# Minibinder variants against a Streptosporangiaceae family 2 glycosyl transferase

Target sequence: MAEPLIGIGLPVYNGEPFLTRSLDSLMAQSETDFELVIGDNCSTDGTEEICRELARKDERVTYLRRERNIGVLANHNRLIHETRGEFFSFASSDDEYHPDRLAELSAALRAQPDAVLAFSAAEEIDENGDVLRVWRNSIRTDHPSPVVRMRAKLADPEENLQLYGLIRRSAMERVRPQAPFKGSDRVTIVELALLGPFVAVDEPLLRHRQHTRRMSEVVDSRAYRLREQGTERRFYLPNVEEGVFLLRGVGQAPLNRSERLRGYVSLWPWVWRNTLPMARNVAHVGLDVLGRRR

Starting binder sequence: GVSPARRAQLEARIAELRAELEQRKQERAEVVAAWKREREEQRRRYGHGPEGIRVGSRLWSRYAERMKAAAGEDLVFLTEIAAHERELA

Computed backbone of the complex, before any changes:
Amino acid sequence: MAEPLIGIGLPVYNGEPFLTRSLDSLMAQSETDFELVIGDNCSTDGTEEICRELARKDERVTYLRRERNIGVLANHNRLIHETRGEFFSFASSDDEYHPDRLAELSAALRAQPDAVLAFSAAEEIDENGDVLRVWRNSIRTDHPSPVVRMRAKLADPEENLQLYGLIRRSAMERVRPQAPFKGSDRVTIVELALLGPFVAVDEPLLRHRQHTRRMSEVVDSRAYRLREQGTERRFYLPNVEEGVFLLRGVGQAPLNRSERLRGYVSLWPWVWRNTLPMARNVAHVGLDVLGRRR
Amino acid sequence: GVSPARRAQLEARIAELRAELEQRKQERAEVVAAWKREREEQRRRYGHGPEGIRVGSRLWSRYAERMKAAAGEDLVFLTEIAAHERELA
């Protein structure tokens, strides 16, 4: 009965040294009608102690420790359903949040009932907290046409910070859970963009921490699958999977016939740029199967 | 169960605590409005270049410290409300 306005899901694995700053900034919001659910992916540092102490002090906070590391995406996906509220937001253990973030983003969504997601500009900070630059929205995810919004996001060269905005729960429940492939966050944002416009608040309300970028430089798909999924699958086709999910997203979205055709056409530039990676995926799997059939 | 007299007492206390939280929310809204005016003036004066970013970031940090302190005070009220609601359940 006492459902909060906002449900915040914070997936974490070994959240030190930034976790306490992240949590402090979430607990200092001017909007107080929220719950925070922390999904701890079986951390081995001080994360558990930090989170249990916070949950003891504040009844809005729930700490959930996974039985094992289930992977980043599974941890994210569980938090969608482990939280309640009209609005949903992911939070990161590495980021810091402006005290007005929840108030500003929820007001933006209330002011535009057809919008499905609100997000802000961000200060990009280094590991020491020094501001490197300010990221501002540069793409038309506010356009009335769902296909125009999808095209804008697919062409977006920037990070997928929209996924960490404030999302109307009714829209979040209509998109598929993040599947365990590289790029699934972009697919999720595209699916949301097909459901409704986004609101960009032109104010830095997020301090997004930049790391050494080692995550973005991982090229071994087996290592990526183990880290992101928590288990190793026998075959991994990331470029094919992203393409399949984008096509299915267009097929499943609430589009009229003309919009759906234009949607499929709009995927052509993405398919063209990814033709060699998709062919390499299929060839790799094929060689693997042939090598095991004696 | 909770007696009718105890229930009435707890419900009245909860209402009082919620009214206090609402008043504190209004006071913070005035602080936020003042901060927004200062931010807009500093943005107008320094723009969006490196100096504007540095000034804006320092303003953010000062405001965040004030809000962290206020949140700690609110937690006392929220904790008491939760305890009373558990007793009524």
């Amino acid at each position: 009965m006492a459902e909060p306005l906002i449900g915040i899901g914070l997936p974490v694995y070994n959240g030190e040294p930034f976790l306490t700053r992240s949590l402090d900034s979430l607990m200092a919001q001017s909007e107080t009608d929220f719950e925070l659910v922390i999904g701890d992916n079986c951390s081995t540092d001080g994360t558990e102690e930090i989170c249990r102490e916070l949950a003891r002090k504040d009844e809005r906070v729930t700490y959930l420790r996974r039985e094992r590391n289930i992977g980043v995406l599974a941890n994210h996906n569980r938090l969608i359903h482990e939280t309640r509220g009209e609005f949903f937001s992911f939070a990161s253990s590495d980021d810091e949040y402006h005290p007005d973030r929840l108030a500003e983003l929820s007001a933006a969504l209330r002011a535009q009932p057809d919008a499905v997601l609100a997000f802000s500009a961000a200060e990009e900070i280094d590991e020491n907290g020094d501001v490197l630059r300010v990221w501002r929205n540069s793409i038309r995810t506010d356009h009335p046409s769902p296909v125009v919004r999808m095209r804008a996001k697919l062409a977006d060269p920037e990070e997928n910070l929209q996924l960490y905005g404030l999302i109307r729960r009714s829209a979040m429940e209509r998109v598929r859970p993040q599947a365990p492939f590289k790029g699934s966050d972009r697919v999720t944002i595209v699916e949301l963009a097909l459901l409704g416009p986004f609101v960009a608040v032109d104010e830095p309300l997020l301090r997004h921490r930049q790391h050494t970028r080692r995550m973005s430089e991982v090229v071994d798909s087996r290592a990526y699958r183990l880290r992101e999924q928590g288990t190793e699958r026998r075959f991994y086709l990331p470029n094919v999977e992203e393409g399949v999910f984008l096509l299915r997203g267009v097929g499943q979205a609430p589009l009229n016939r003309s919009e759906r055709l234009r949607g499929y056409v709009s995927l052509w530039p993405w398919v063209w740029r990814n033709t060699l990676p998709m062919a390499r995926n299929v060839a790799h799997v094929g060689l693997d199967v042939l090598g095991r059939r004696r | 169960g909770v007696s009718p007299a105890r229930r009435a007492q707890l419900e009245a206390r909860i209402a009082e605590l919620r009214a206090e939280l609402e008043q504190r929310k209004q006071e913070r809204a005035e602080v936020v409005a003042a901060w927004k005016r200062e931010r807009e003036e500093q943005r107008r004066r320094y723009g969006h270049g490196p100096e504007g970013i540095r000034v804006g970031s320092r303003l953010w940090s000062r405001y965040a410290e004030r809000m962290k302190a206020a949140a700690g005070e609110d937690l006392v009220f929220l904790t008491e409300i939760a305890a009373h609601e558990r007793e009524l359940a």

All structures and binding outcomes below were predicted by computer, and none was measured.

## Aromatic side chains around target His98

Step 1 was W35F, in binder helix 1. Predicted outcome: essentially no change in affinity. Binder Trp35 had rested against target His98, and Phe35 touched both that residue and its loop neighbour Pro99. The pose shifted: binder Ile53 reached target Arg136, while binder Lys68 lost its salt bridge to target Asp24 and binder Leu75 left target Lys57. These gains and losses may have cancelled out. The starting design remained the parent sequence.

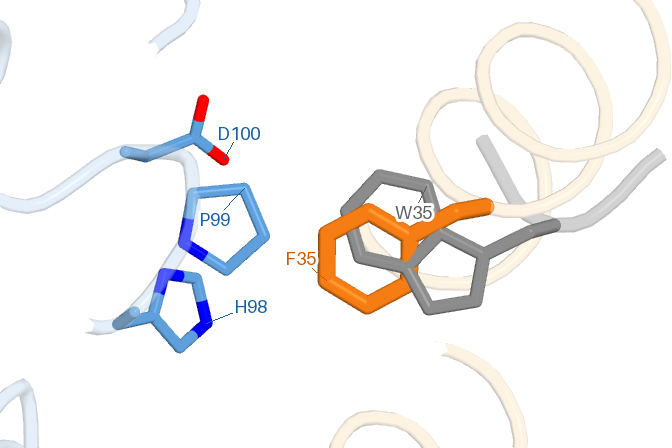
W35F beside target His98, Pro99 and Asp100, with the old side chain gray, the new one orange and target residues blue. Only one of the repeated predictions is pictured each time, with dashes for its possible hydrogen bonds; the text goes by what most predictions agree on, which may be fewer bonds.

Carrying W60Y in helix 2, the binder of step 2 was predicted to be far weaker than the parent sequence. Binder Trp60 had nestled among target Tyr97, His98, Glu123 and the stretch from Pro204 to Arg207. With tyrosine, no reliable complex emerged. A single ring with a polar hydroxyl probably could not cover the surface spanned by the fused rings of tryptophan.

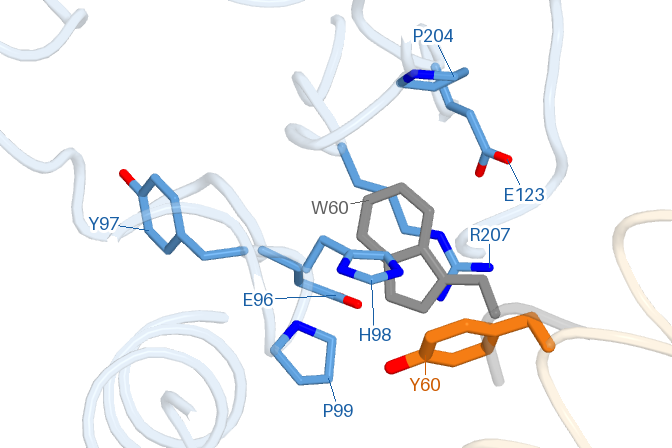
W60Y laid onto the parent pose, near target Tyr97, His98, Glu123, Pro204 and Arg207.

Step 3 evaluated W60F. This binder was modelled to bind far more weakly than the parent sequence, and its placement was also uncertain. Phenylalanine lacks the hydroxyl, so that group alone could not account for both losses. The likelier cause was removal of the broad indole ring. Binder Trp60 was retained.

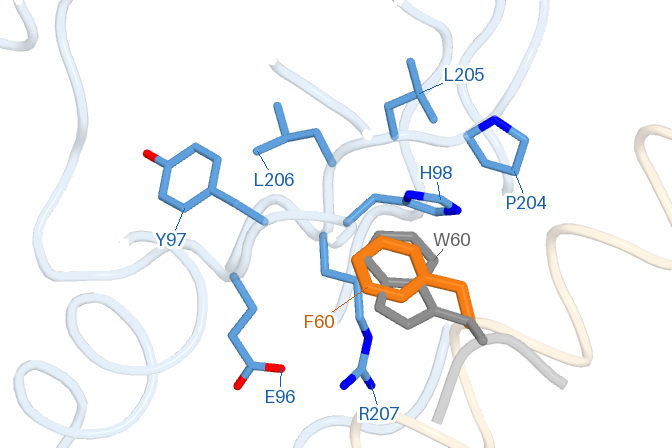
W60F among target Tyr97, His98 and Pro204 through Arg207.

## The target strands at Glu123 and Arg207

In step 4, the computed interaction of the S57Y variant lost a great deal of strength against the parent sequence. Binder Ser57, in helix 2, had hydrogen-bonded to target Glu123 and Arg207, with a backbone hydrogen bond to Arg207 as well. The variant could not be placed with confidence. Tyrosine also has a hydroxyl, but holds it much farther out, on a ring that probably did not fit here.

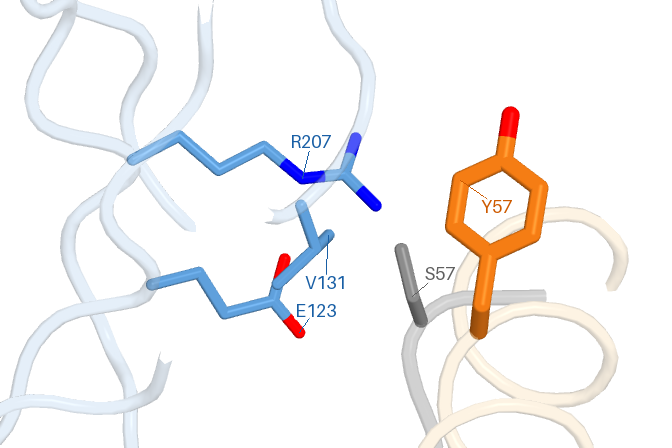
S57Y laid onto the parent pose, near target Glu123, Val131 and Arg207.

Step 5 set the S57K variant against the parent sequence, and its predicted binding was inferior. The binder adopted a different pose, in which Lys57 lay against target Ser30 and Thr32 and the serine's hydrogen bonds were gone. The relocation suggested that the original site could not accommodate a long, charged side chain. Serine stayed.

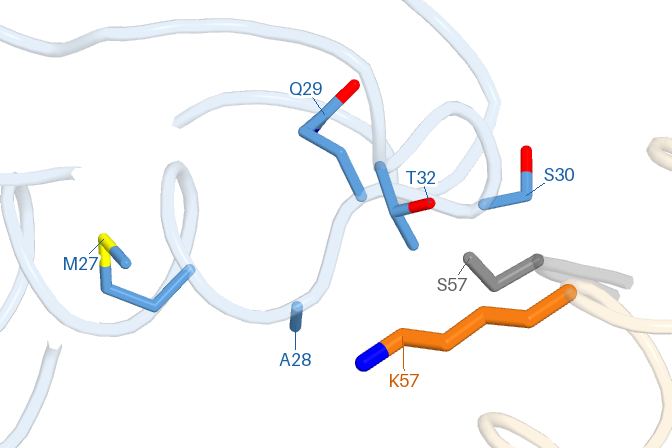
S57K in the variant's pose, near target Ala28, Ser30 and Thr32.

## Binder helix 2 along target Lys57 and Pro99

Step 6 was L75F. Predicted outcome: about the same affinity. Like the leucine before it, binder Phe75 leaned on target Lys57 and Asp58, where a helix gives way to a loop. The ring found no new partners on this charged surface, and the mutation was not carried forward.

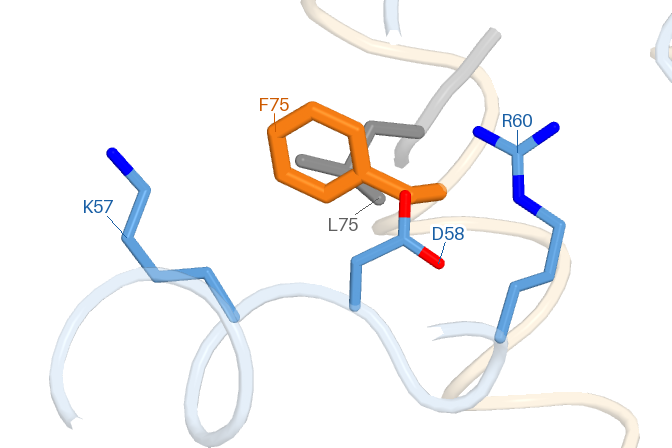
L75F beside target Lys57, Asp58 and Arg60.

With A64N, the binder of step 7 was expected to be weaker than the parent sequence. The methyl group of binder Ala64 had sat against target Pro99, whereas Asn64 made no lasting contact. A larger, polar amide was presumably a poor match for the nonpolar proline ring, and alanine was kept.

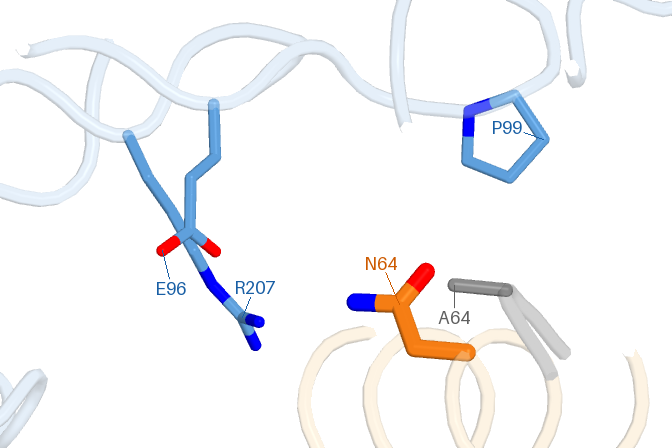
A64N near target Glu96, Pro99 and Arg207.

Step 8 evaluated L75R, which was predicted to bind far more weakly than the parent sequence. Binder Arg75 reached more widely than leucine, lying along target Arg56 through Glu59 and hydrogen-bonding to the target backbone at Ala55 and Asp58. Its own backbone bonded to that of target Lys57. Elsewhere, binder Tyr63 gained contact with target Ala28, and binder Ile53 lost target Val134. These contacts did not readily explain so large a loss, although a positive charge beside target Arg56 and Lys57 may have been costly. Leucine stayed.

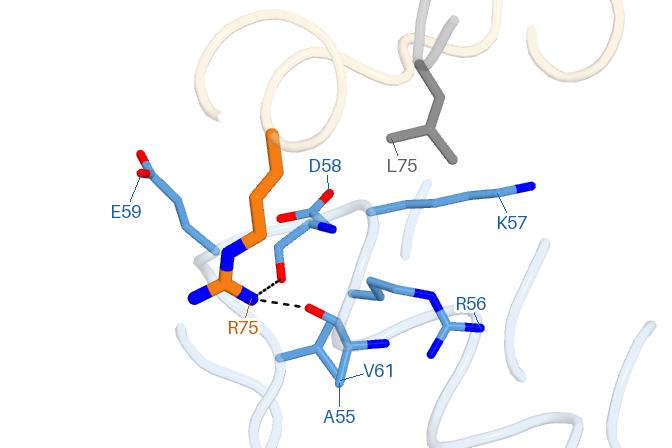
L75R in the variant's pose, along target Ala55 through Glu59.

## Binder helix 1 facing target His98 and Glu203

In step 9, the modelled interaction of the W35H variant gained greatly in strength over the parent sequence. Where binder Trp35 had only pressed against target His98, His35 formed a hydrogen bond with it. Since tryptophan and phenylalanine had performed alike, the benefit plausibly came from a compact ring with a suitably placed nitrogen. This variant became the parent sequence.

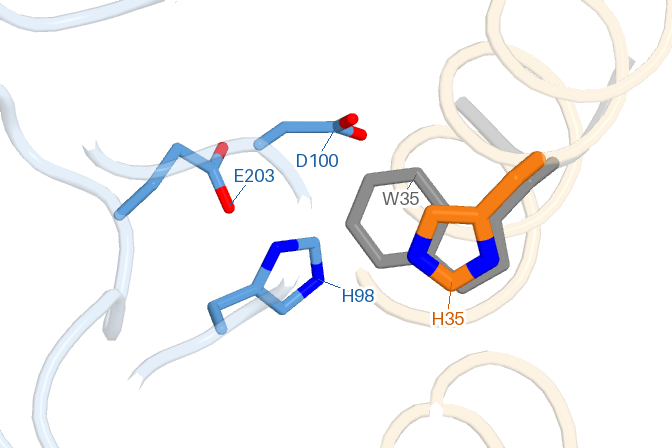
W35H beside target His98, Asp100 and Glu203.

Step 10 compared R39N with the new parent sequence, and its computed binding was far inferior. In that parent, binder Arg39 hydrogen-bonded to target His98, formed salt bridges with target Glu104 and Glu203, and lay against the latter. Asn39 held none of these contacts. The pose shifted, and binder Ile53 came away from target Val131. The short, neutral amide apparently lacked the reach and charge to span this acidic patch, and arginine was retained.

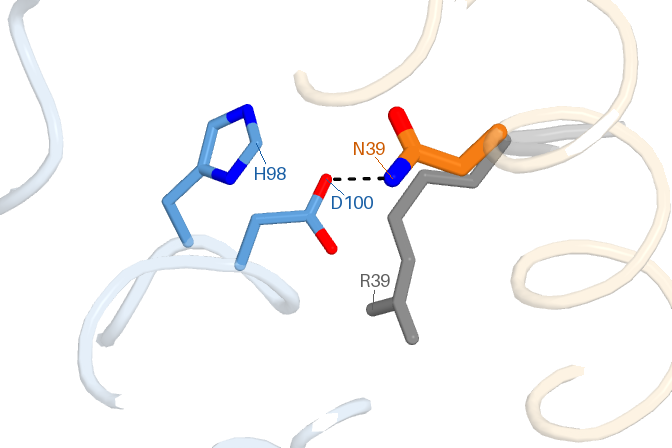
R39N in the variant's pose, near target His98 and Asp100.

## The binder serines at target Arg207

Step 11 was S61E, in helix 2. Predicted outcome: no appreciable change in affinity. Binder Ser61 had hydrogen-bonded to target Arg207; Glu61 lay against that arginine and formed a salt bridge, but also approached the negative charge of target Glu96. Binder Ser57 lost its hydrogen bond to target Glu123, and binder Arg39 its packing against target Glu203. These costs may have offset the new ion pair, and the mutation was not kept.

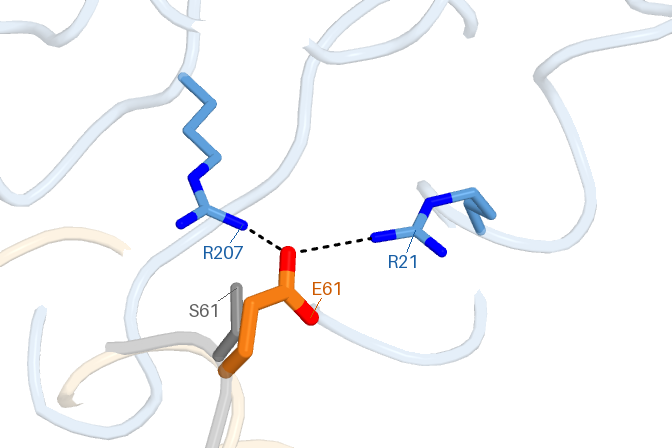
S61E with target Arg21 and Arg207.

Carrying S57K, now alongside His35, the binder of step 12 was predicted to be far weaker than the parent sequence. Binder Ser57 had still bridged target Glu123 and Arg207, and with lysine no dependable pose was found. The change in helix 1 did not appear to make this position more tolerant.

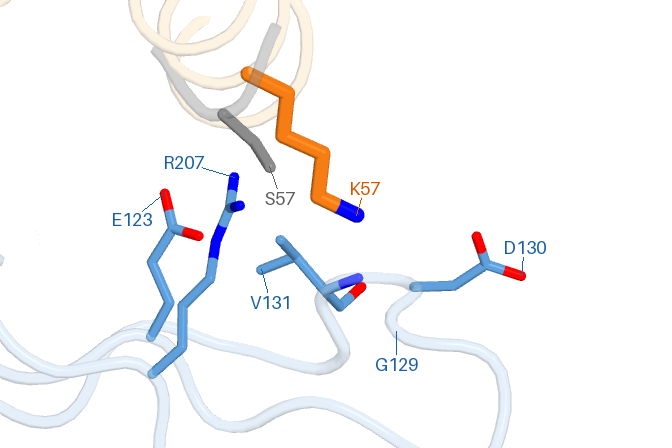
S57K laid onto the parent pose, near target Glu123, Asp130, Val131 and Arg207.

Step 13 evaluated S57W. Its modelled binding was far weaker than that of the parent sequence. In a different pose, binder Trp57 touched target Glu96 through His98 and Leu205 through Arg207, and hydrogen-bonded to the backbone of target Pro204. Much of that surface had belonged to binder Trp60, suggesting that the new indole took its place and put the helix out of register. Binder Ser57 was again retained.

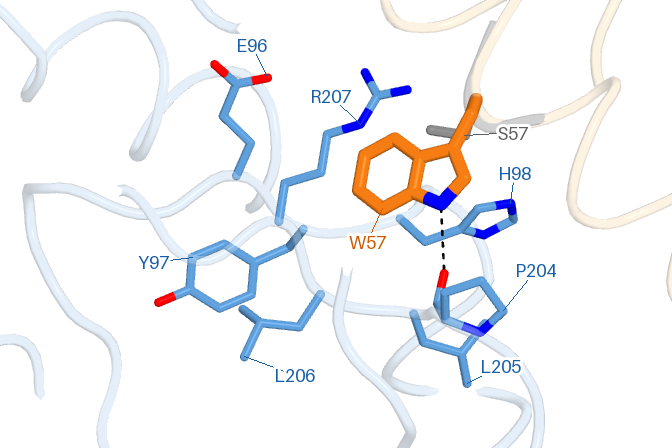
S57W in the variant's pose, among target Glu96 through His98 and Pro204 through Arg207.

## The target loops at Glu203 and Glu59

In step 14, the predicted interaction of the R43K variant kept roughly the strength of the parent sequence. Binder Lys43, in helix 1, preserved the arginine's salt bridge to target Glu203 and also rested against it. Binder Arg39 stopped packing against that glutamate, and binder Glu40 brought a like charge near it. Either positive side chain seemed adequate at position 43, and the parent sequence was unchanged.

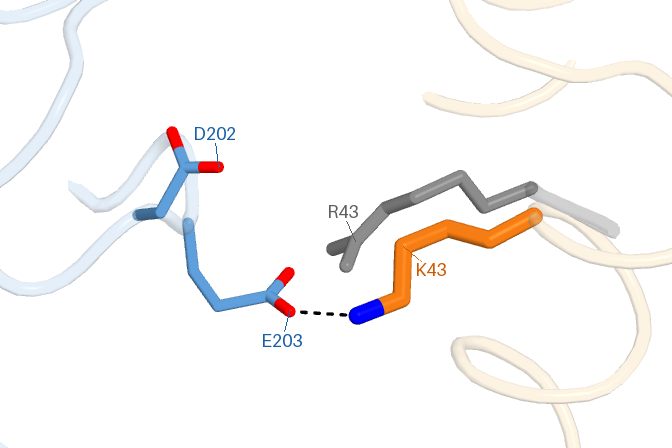
R43K beside target Asp202 and Glu203.

Step 15 set L78R against the parent sequence, and its predicted binding was superior. Binder Leu78, in helix 2, had made no persistent contact. Arg78 extended along target Asp58, Glu59 and Arg60 and formed a salt bridge with Glu59, which probably helped outweigh repulsion from Arg60. Elsewhere, binder Lys25 gained a salt bridge to target Glu31, binder Val32 met target Ser30, and the backbones of binder Thr79 and target Lys57 became hydrogen-bonded. The mutation was kept.

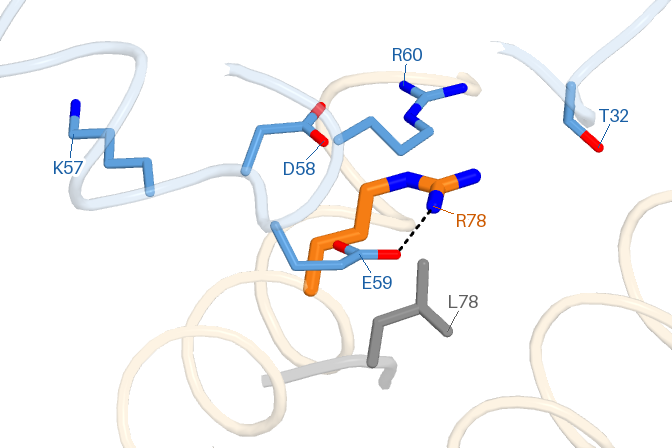
L78R near target Thr32 and Lys57 through Arg60.

## The whole interface

The best design combined W35H and L78R. It was predicted to bind far better than the starting design, with a confidently modelled interface.

Final binder sequence: GVSPARRAQLEARIAELRAELEQRKQERAEVVAAHKREREEQRRRYGHGPEGIRVGSRLWSRYAERMKAAAGEDLVFRTEIAAHERELA

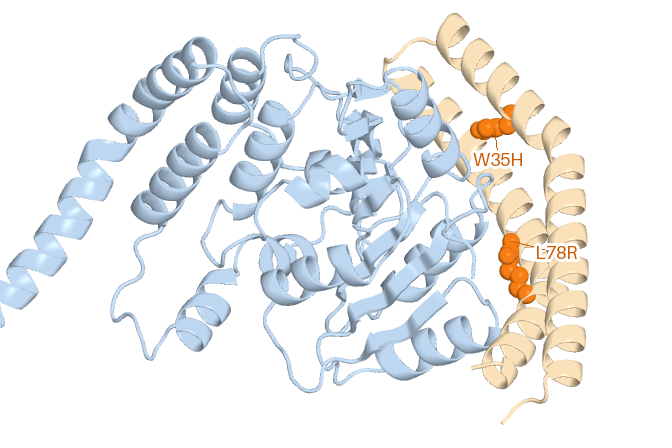
The final complex, with the target pale blue, the binder pale orange and the W35H and L78R side chains as orange spheres.

The predictions favored a binder anchored by helix 2: tryptophan at position 60 between target His98 and the Pro204 to Arg207 stretch, a small hydrogen-bonding serine at 57 for target Glu123 and Arg207, and a small nonpolar side chain at 64 against target Pro99. Around this core, they favored histidine at binder position 35 to bond with target His98, arginine at 39 for target Glu104 and Glu203, either arginine or lysine at 43, and arginine at 78 to reach target Glu59. Binder position 61 accepted serine or glutamate, and position 75 leucine or phenylalanine.

The predictions disfavored smaller rings at binder position 60, long or bulky side chains at 57, asparagine at 39 or 64, and arginine at 75. Added contacts alone did not ensure stronger predicted binding: arginine reached the same target loop from positions 75 and 78, with opposite outcomes.